Researcher: An isoleucine sits in a loop of our target, a thioredoxin from Bacillales, between a proline and a cysteine. The target sequence is: METWTREQWETVMHDSSKALFYLYTPICGTCMVASKMMEVIHAMRKSIPMGKADLNYIEDLAVDYQIESVPCLLIAEDGVIKEKIYAFQSVPHLLEKIG

The starting nanobody is: QVQLVESGGGLVQAGDSLRLSCAASGLTFSDYIMGWFRQAPGREREFVASIDTDGSTFYGTDSVKGRFAISRDNAKNTMYLQMNSLKPEDTAVYYCAAQRARWGPGSKIYWGQGTQVTVSS

The predicted pose of the binder on its target:
């Protein structure tokens, strides 16, 4: 899964009918499990553009998008943030949210 | 002003144990995820272990799991890393890190200065 800057994410979000952005930090232990879930989803939904970023390097996005914790999955549709998911739970749960 | 001070490093032989400490000040310790990272010469800094605010623990590699144990004492504002069965490949500078569990304006990861651990064969 590719690492995106904020500019790359916002370009993809604007240009795509659906896009995912996975936010994490290196000290976040629960992000280890979330990262594995995201790799499975990436393999299962190859037509959906997906990227990731370490939130410590995009603090302005964290402020502007009101990100409260990590792991966090942003789901965008038609250039608009539809959901911010903090409780990943399971791959089936995430796939239900993604569609 | 946040400060993280590591201690307990040193020179030991393979198979020995060491206990590292990280004393934290200038923060509400119970609100912070605490962690250990290490960096060997010529290598990137790597995640070793972390302990969340609820006491949940996480370890970076299978070789660390089962040999190292992270813990915290919120009353003393101190985090620990118990390192058992040390191997020469554990030789590195070990860094304490802290980040507030709830992300908000001004959130950042804080780093200590590091403590050297050297394991001779």

With residues numbered sequentially along each chain, not by an antibody scheme, how does the binder meet that residue, Ile27?

Modeller: The binder's Ile33, Phe37, Ser50, Gln99 and Ile109 surround it. Its Phe47 and Phe58 rest on the target helix that follows, while CDR3 reaches across to the target's Asn56 and Glu68. Every structure and outcome here comes from prediction, with nothing measured at the bench. Each variant is compared with the parent, the best design up to that point.

Researcher: What does Q99D do in CDR3?

Modeller: It brings a large predicted loss. The binder's Gln99 hydrogen bonds to the target's Thr25 and Asn56 and lies against Ile27. With aspartate, no reliable binding arrangement emerges. A shorter, charged side chain probably cannot span those partners and is costly to bury.

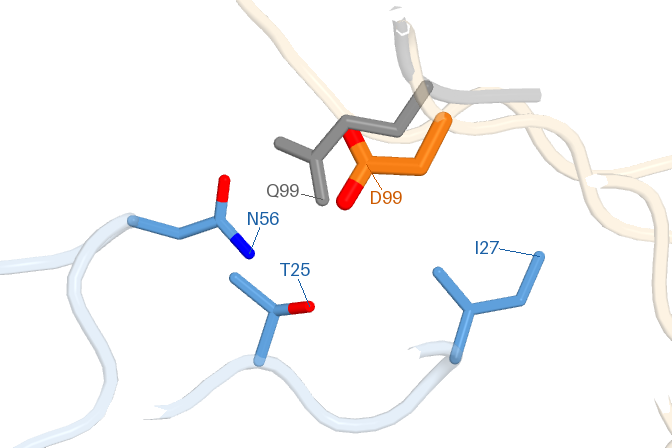
Q99D near the target's Thr25, Ile27 and Asn56, with the old side chain gray, the new one orange and target residues blue. The close-ups each come from a single predicted structure, whose polar contacts are dashed; only those that persist from model to model count as bonds in the text.

Researcher: And F58I, in CDR2?

Modeller: That is also a large predicted loss. The binder's Phe58 covers the target's Gly29 and Thr30, and the isoleucine variant cannot be placed with confidence. Glycine leaves the helix backbone exposed, which may suit a flat ring better than a branched chain.

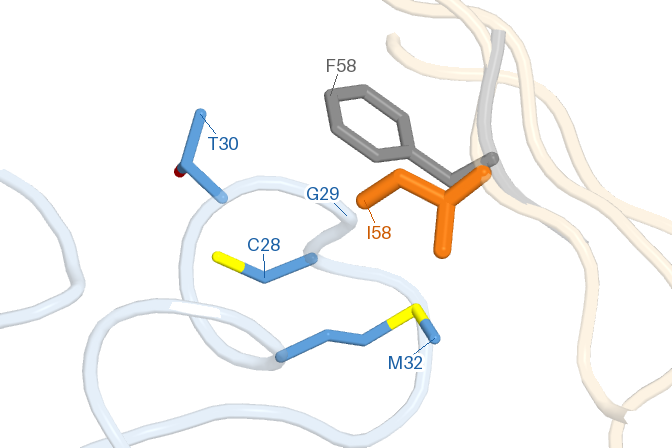
F58I laid onto the parent's pose, beside the target's Cys28, Gly29, Thr30 and Met32.

Researcher: What about Q99F?

Modeller: The predicted loss is large, and the docking becomes uncertain. Phenylalanine offers hydrophobic surface but cannot make glutamine's hydrogen bonds to the target's Thr25 and Asn56. Taken with aspartate, this suggests a need for a neutral polar group with enough reach.

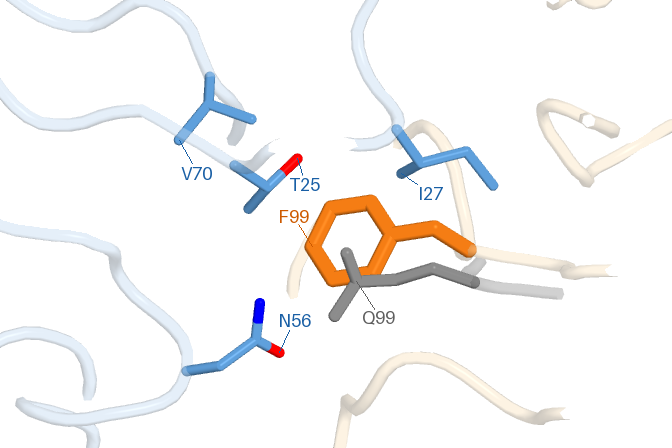
Q99F with the target's Thr25, Ile27, Asn56 and Val70.

Researcher: How does I109V fare in CDR3?

Modeller: It gives a predicted loss. Isoleucine touches the target's Ile27 and Asn56. The smaller valine stays against Asn56 and adds a backbone hydrogen bond to it, but lets go of Ile27. The binder's Gln99 also loses its bond to Asn56 while settling against Thr25. The new contacts apparently do not repay the old.

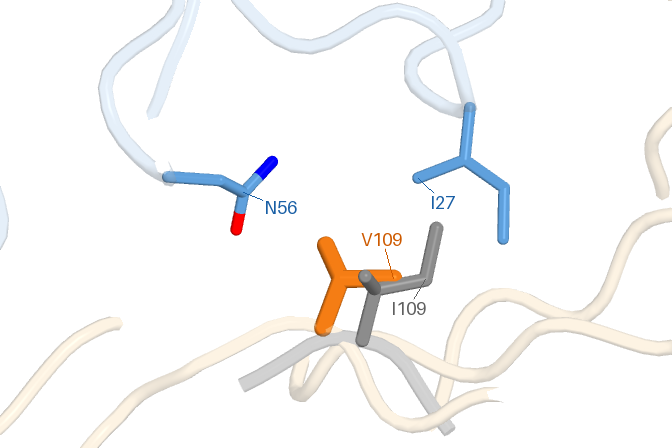
I109V beside the target's Ile27 and Asn56.

Researcher: What happens with I33T, in CDR1?

Modeller: The prediction is essentially unchanged, so the parent stays. Threonine leans on the target's Ile27 as isoleucine does, although the binder's Gln99 drops its hydrogen bond to Thr25. Either branched side chain seems adequate for that contact.

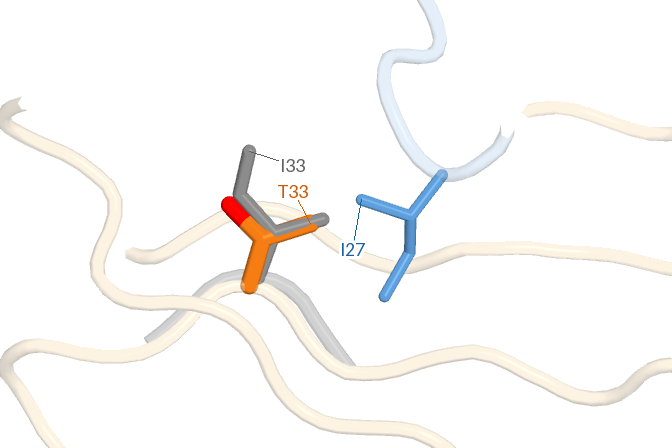
I33T next to the target's Ile27.

Researcher: And S107R, in CDR3?

Modeller: A large predicted loss follows. The binder's Ser107 only grazes the target's Glu59. Arginine could in principle pair with that acid, yet the variant finds no dependable placement. The contacts do not say why, though its bulk might disturb the loop.

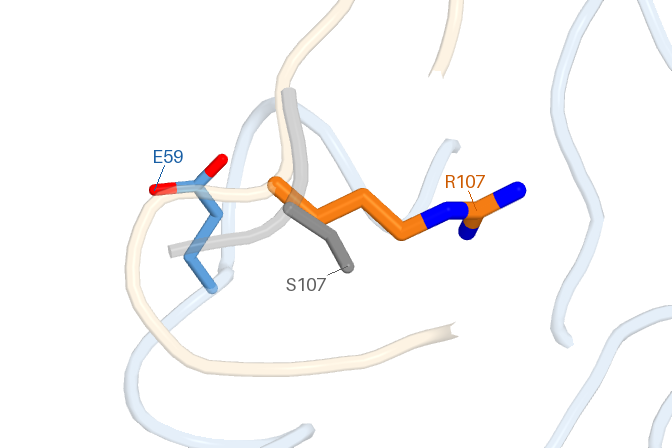
S107R near the target's Glu59.

Researcher: What does A97V do at the base of CDR3?

Modeller: It comes out as a predicted loss. Alanine just brushes the target's Ile27, whereas valine presses against it, with no other contact changing. The added contact does not explain the result, but the space around Ile27 may already be tight.

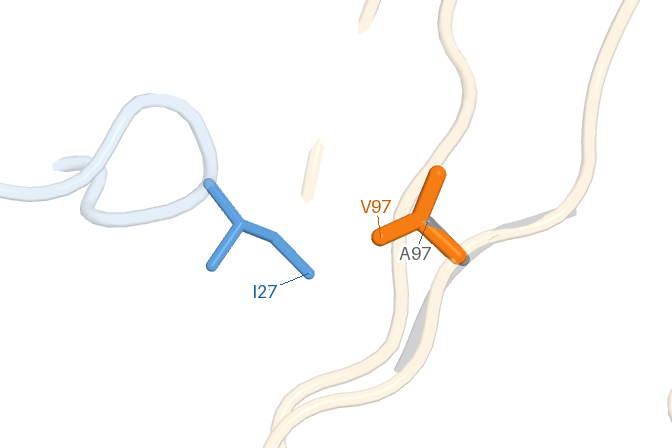
A97V beside the target's Ile27.

Researcher: How about S50G, in CDR2?

Modeller: That is a predicted loss. The binder's Ser50 touches the target's Ile27 and hydrogen bonds to its backbone, while glycine holds no lasting contact. The binder's Phe58 shifts from Thr30 toward Ile27 and Cys28, and Gln99 settles against Thr25. Farther off, its Arg102 loses a salt bridge and Trp103 a backbone hydrogen bond, both with the target's Glu68. The serine hydroxyl may therefore help align the whole interface.

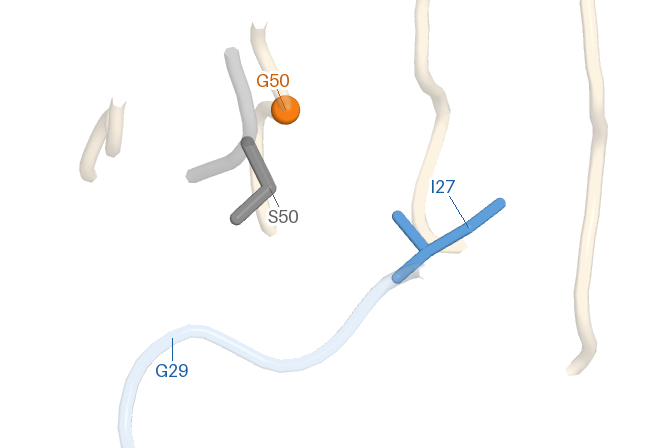
S50G with the target's Ile27 and Gly29.

Researcher: And F58L?

Modeller: Leucine produces a large predicted loss, with no trustworthy model of the complex. Like isoleucine, it is hydrophobic but lacks a ring, which supports the idea that the target's Gly29 and Thr30 favor a flat cover.

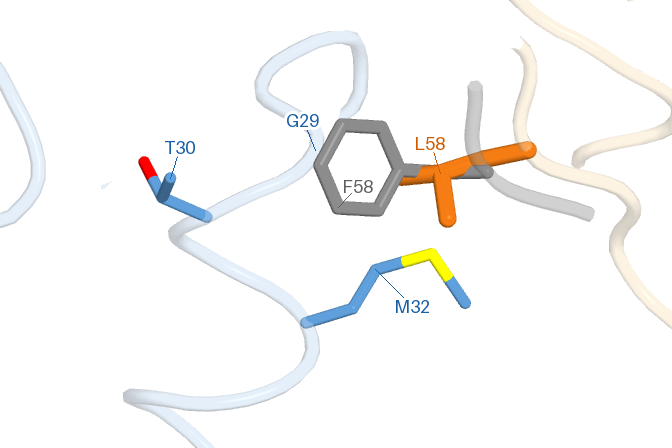
F58L near the target's Gly29, Thr30 and Met32.

Researcher: What comes of G35K, in CDR1?

Modeller: There is a large predicted loss. The binder's Gly35 sits at the edge of contact with the target's Ile27, and with lysine the binding position is unresolved. The absence of a side chain probably leaves room for Ile27, which a long, charged one would crowd.

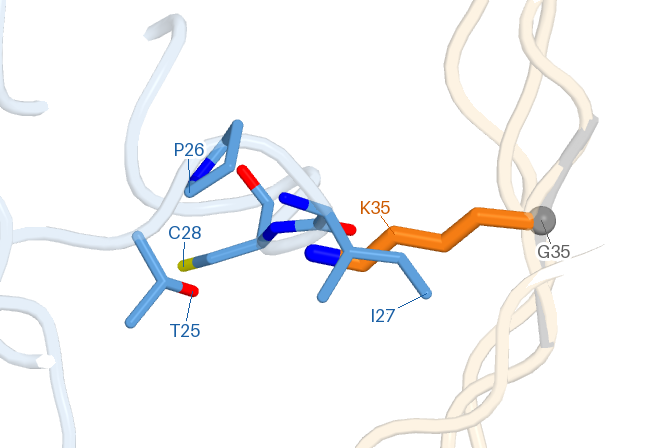
G35K laid onto the parent's pose, beside the target's Thr25, Pro26, Ile27 and Cys28.

Researcher: What about I33W?

Modeller: It yields a predicted gain and becomes the parent. Where isoleucine meets only the target's Ile27, tryptophan also reaches Cys28 and Val70, and the binder's Gln99 now rests against Thr25. The broad indole ring seems to bridge neighboring hydrophobic loops that neither isoleucine nor threonine can span.

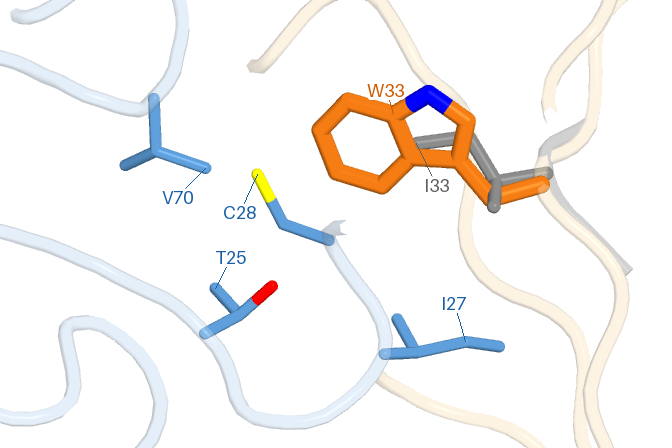
I33W with the target's Thr25, Ile27, Cys28 and Val70.

Researcher: How does W103Y fare in CDR3?

Modeller: The result is a predicted loss. The binder's Trp103 nestles among the target's Thr25, Leu55, Asn56, Ala62 and Glu68. Tyrosine keeps Leu55, Ala62 and the backbone hydrogen bond with Glu68, and picks up Ser69, but no longer packs against Thr25, Asn56 or Glu68. Its smaller ring likely underfills the site.

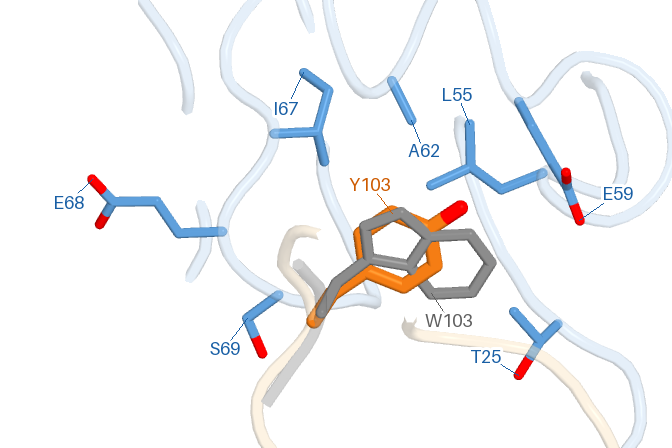
W103Y among the target's Thr25, Leu55, Glu59, Ala62, Ile67, Glu68 and Ser69.

Researcher: And I109T?

Modeller: This is a predicted gain, and it is carried forward alongside I33W. In this parent, Ile109 touches only the target's Ile27. Threonine trades that for hydrogen bonds to Asn56 through both backbone and side chain. The binder's Ala101 gains a backbone bond to the target's Ser69, while Ser50 stops packing against Ile27 and Gln99 releases Asn56. Valine is similar in shape and also makes the backbone bond, so the hydroxyl is the likely difference, though their parents differ.

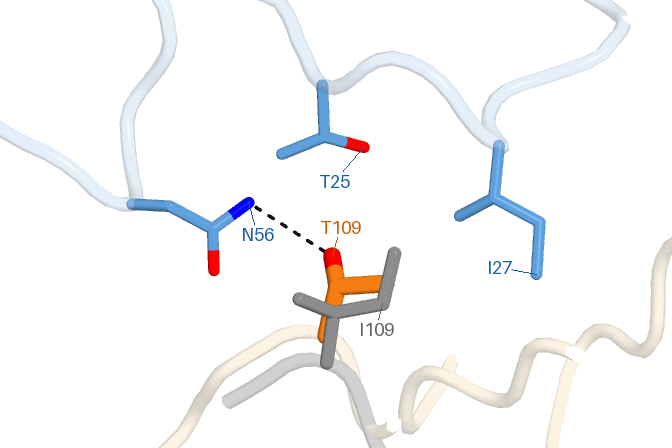
I109T with the target's Thr25, Ile27 and Asn56.

Researcher: What does K108L do next door?

Modeller: It causes a large predicted loss. The binder's Lys108 hardly meets the target's Asn56, while leucine lies against Glu59. That small change in contacts does not readily explain the drop. Replacing a positive charge with a hydrophobic group beside an acid may contribute.

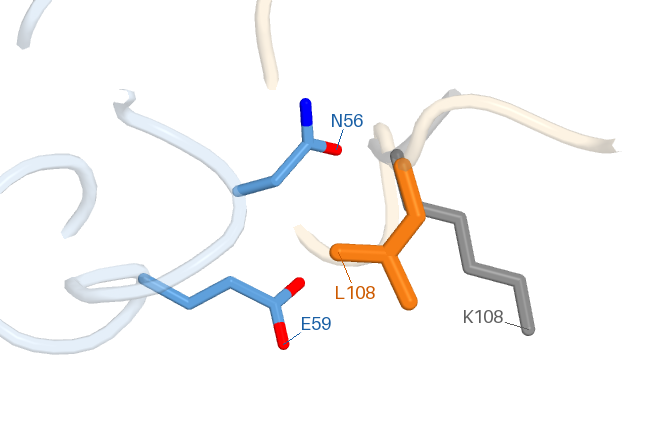
K108L near the target's Asn56 and Glu59.

Researcher: How about F58W?

Modeller: The prediction stays about level, and phenylalanine is kept. Tryptophan still covers the target's Gly29 and Thr30 and extends to Val33, while the binder's Ala101 loses its bond to Ser69. Set against isoleucine and leucine, this suggests that having a ring matters more than its size.

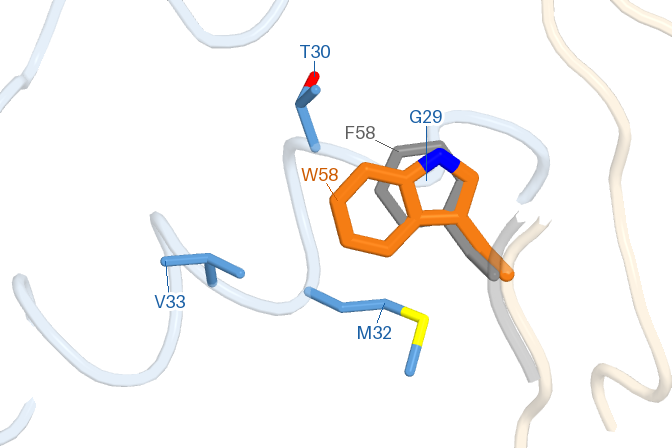
F58W with the target's Gly29, Thr30, Met32 and Val33.

Researcher: And A101K, in CDR3?

Modeller: It makes no clear predicted difference, so alanine stays. Its backbone bond to the target's Ser69 gives way to a lysine that only skims Glu68 and Ser69. The binder's Trp33 exchanges Val70 for Gly29, and Ser50 again packs against Ile27. These shifts may roughly cancel, and no new salt bridge appears.

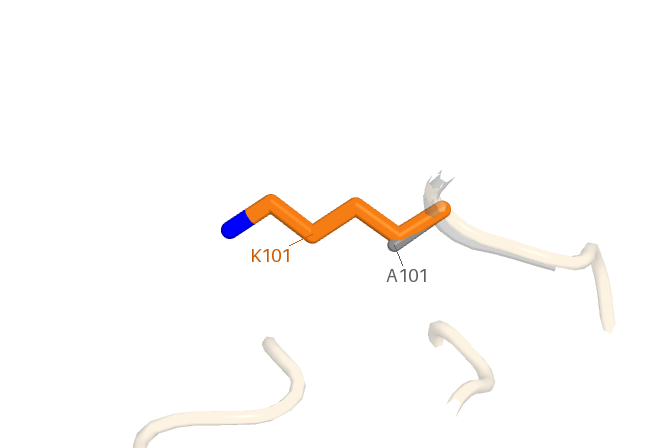
A101K, with no target residue close enough to be drawn.

Researcher: What happens with A98W, also in CDR3?

Modeller: It leads to a predicted loss. Tryptophan makes as little contact with the target's Ile27 as alanine does, and the binder's Ser50 loses its hydrogen bond to the Ile27 backbone. The bulk perhaps displaces its neighbors without adding useful surface.

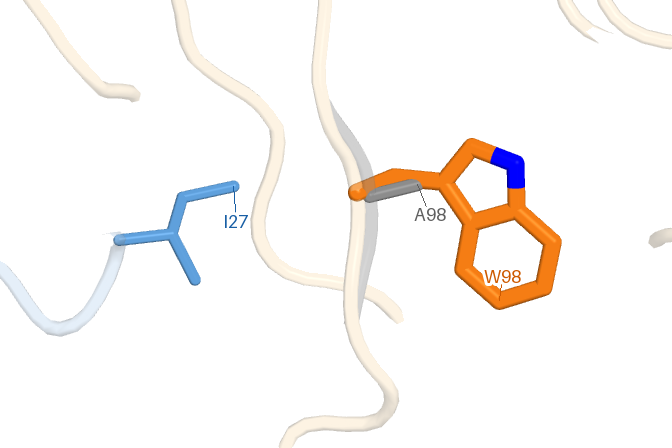
A98W near the target's Ile27.

Researcher: And G106R, in the same loop?

Modeller: The predicted loss is large. The binder's Gly106 hydrogen bonds through its backbone to the target's Glu59, whereas arginine keeps no stable contact despite its complementary charge. Glycine may permit a backbone shape that presents this bond.

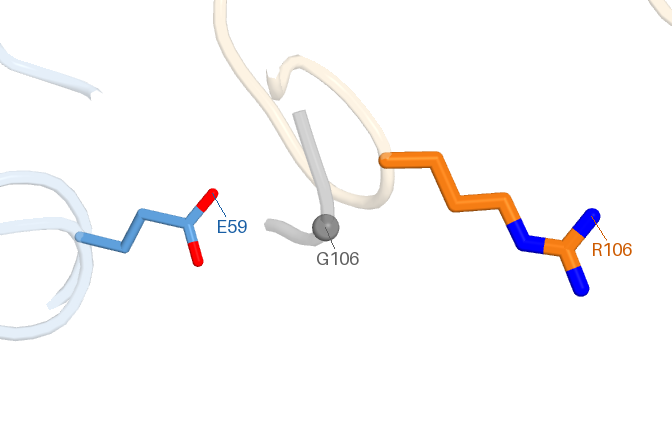
G106R near the target's Glu59.

Researcher: Which design is best overall?

Modeller: The one carrying I33W and I109T, a large predicted gain over the start, with a confidently modelled interface. Its sequence is: QVQLVESGGGLVQAGDSLRLSCAASGLTFSDYWMGWFRQAPGREREFVASIDTDGSTFYGTDSVKGRFAISRDNAKNTMYLQMNSLKPEDTAVYYCAAQRARWGPGSKTYWGQGTQVTVSS

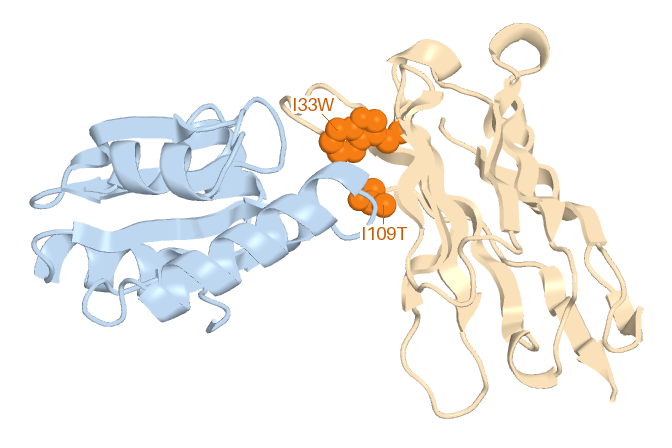
The final complex, with the target pale blue, the binder pale orange and the side chains that differ from the start as orange spheres.

Researcher: What does this target want from a binder?

Modeller: The predictions favor a close-fitting cradle for the target's Ile27. On the binder, that means tryptophan at 33 to reach the target's Cys28 and Val70, serine at 50 to bond to the Ile27 backbone, and small residues at 35, 97 and 98. An aromatic ring at 58 covers the target's Gly29 and Thr30. The binder's Phe37 and Phe47 contact Pro26 and Met32 respectively, but neither is varied here.

In CDR3, they favor tryptophan at 103 against the target's Leu55 and Ala62, with neutral polar side chains nearby: glutamine at 99 for Thr25 and threonine at 109 for Asn56. The binder's Arg102 pairs with the target's Glu68, and its Gly106, Ser107 and Lys108 are best left alone near Glu59. The predictions argue against crowding Ile27, removing the ring at 58, putting an acid or a ring at 99, and adding arginine merely because a glutamate is close.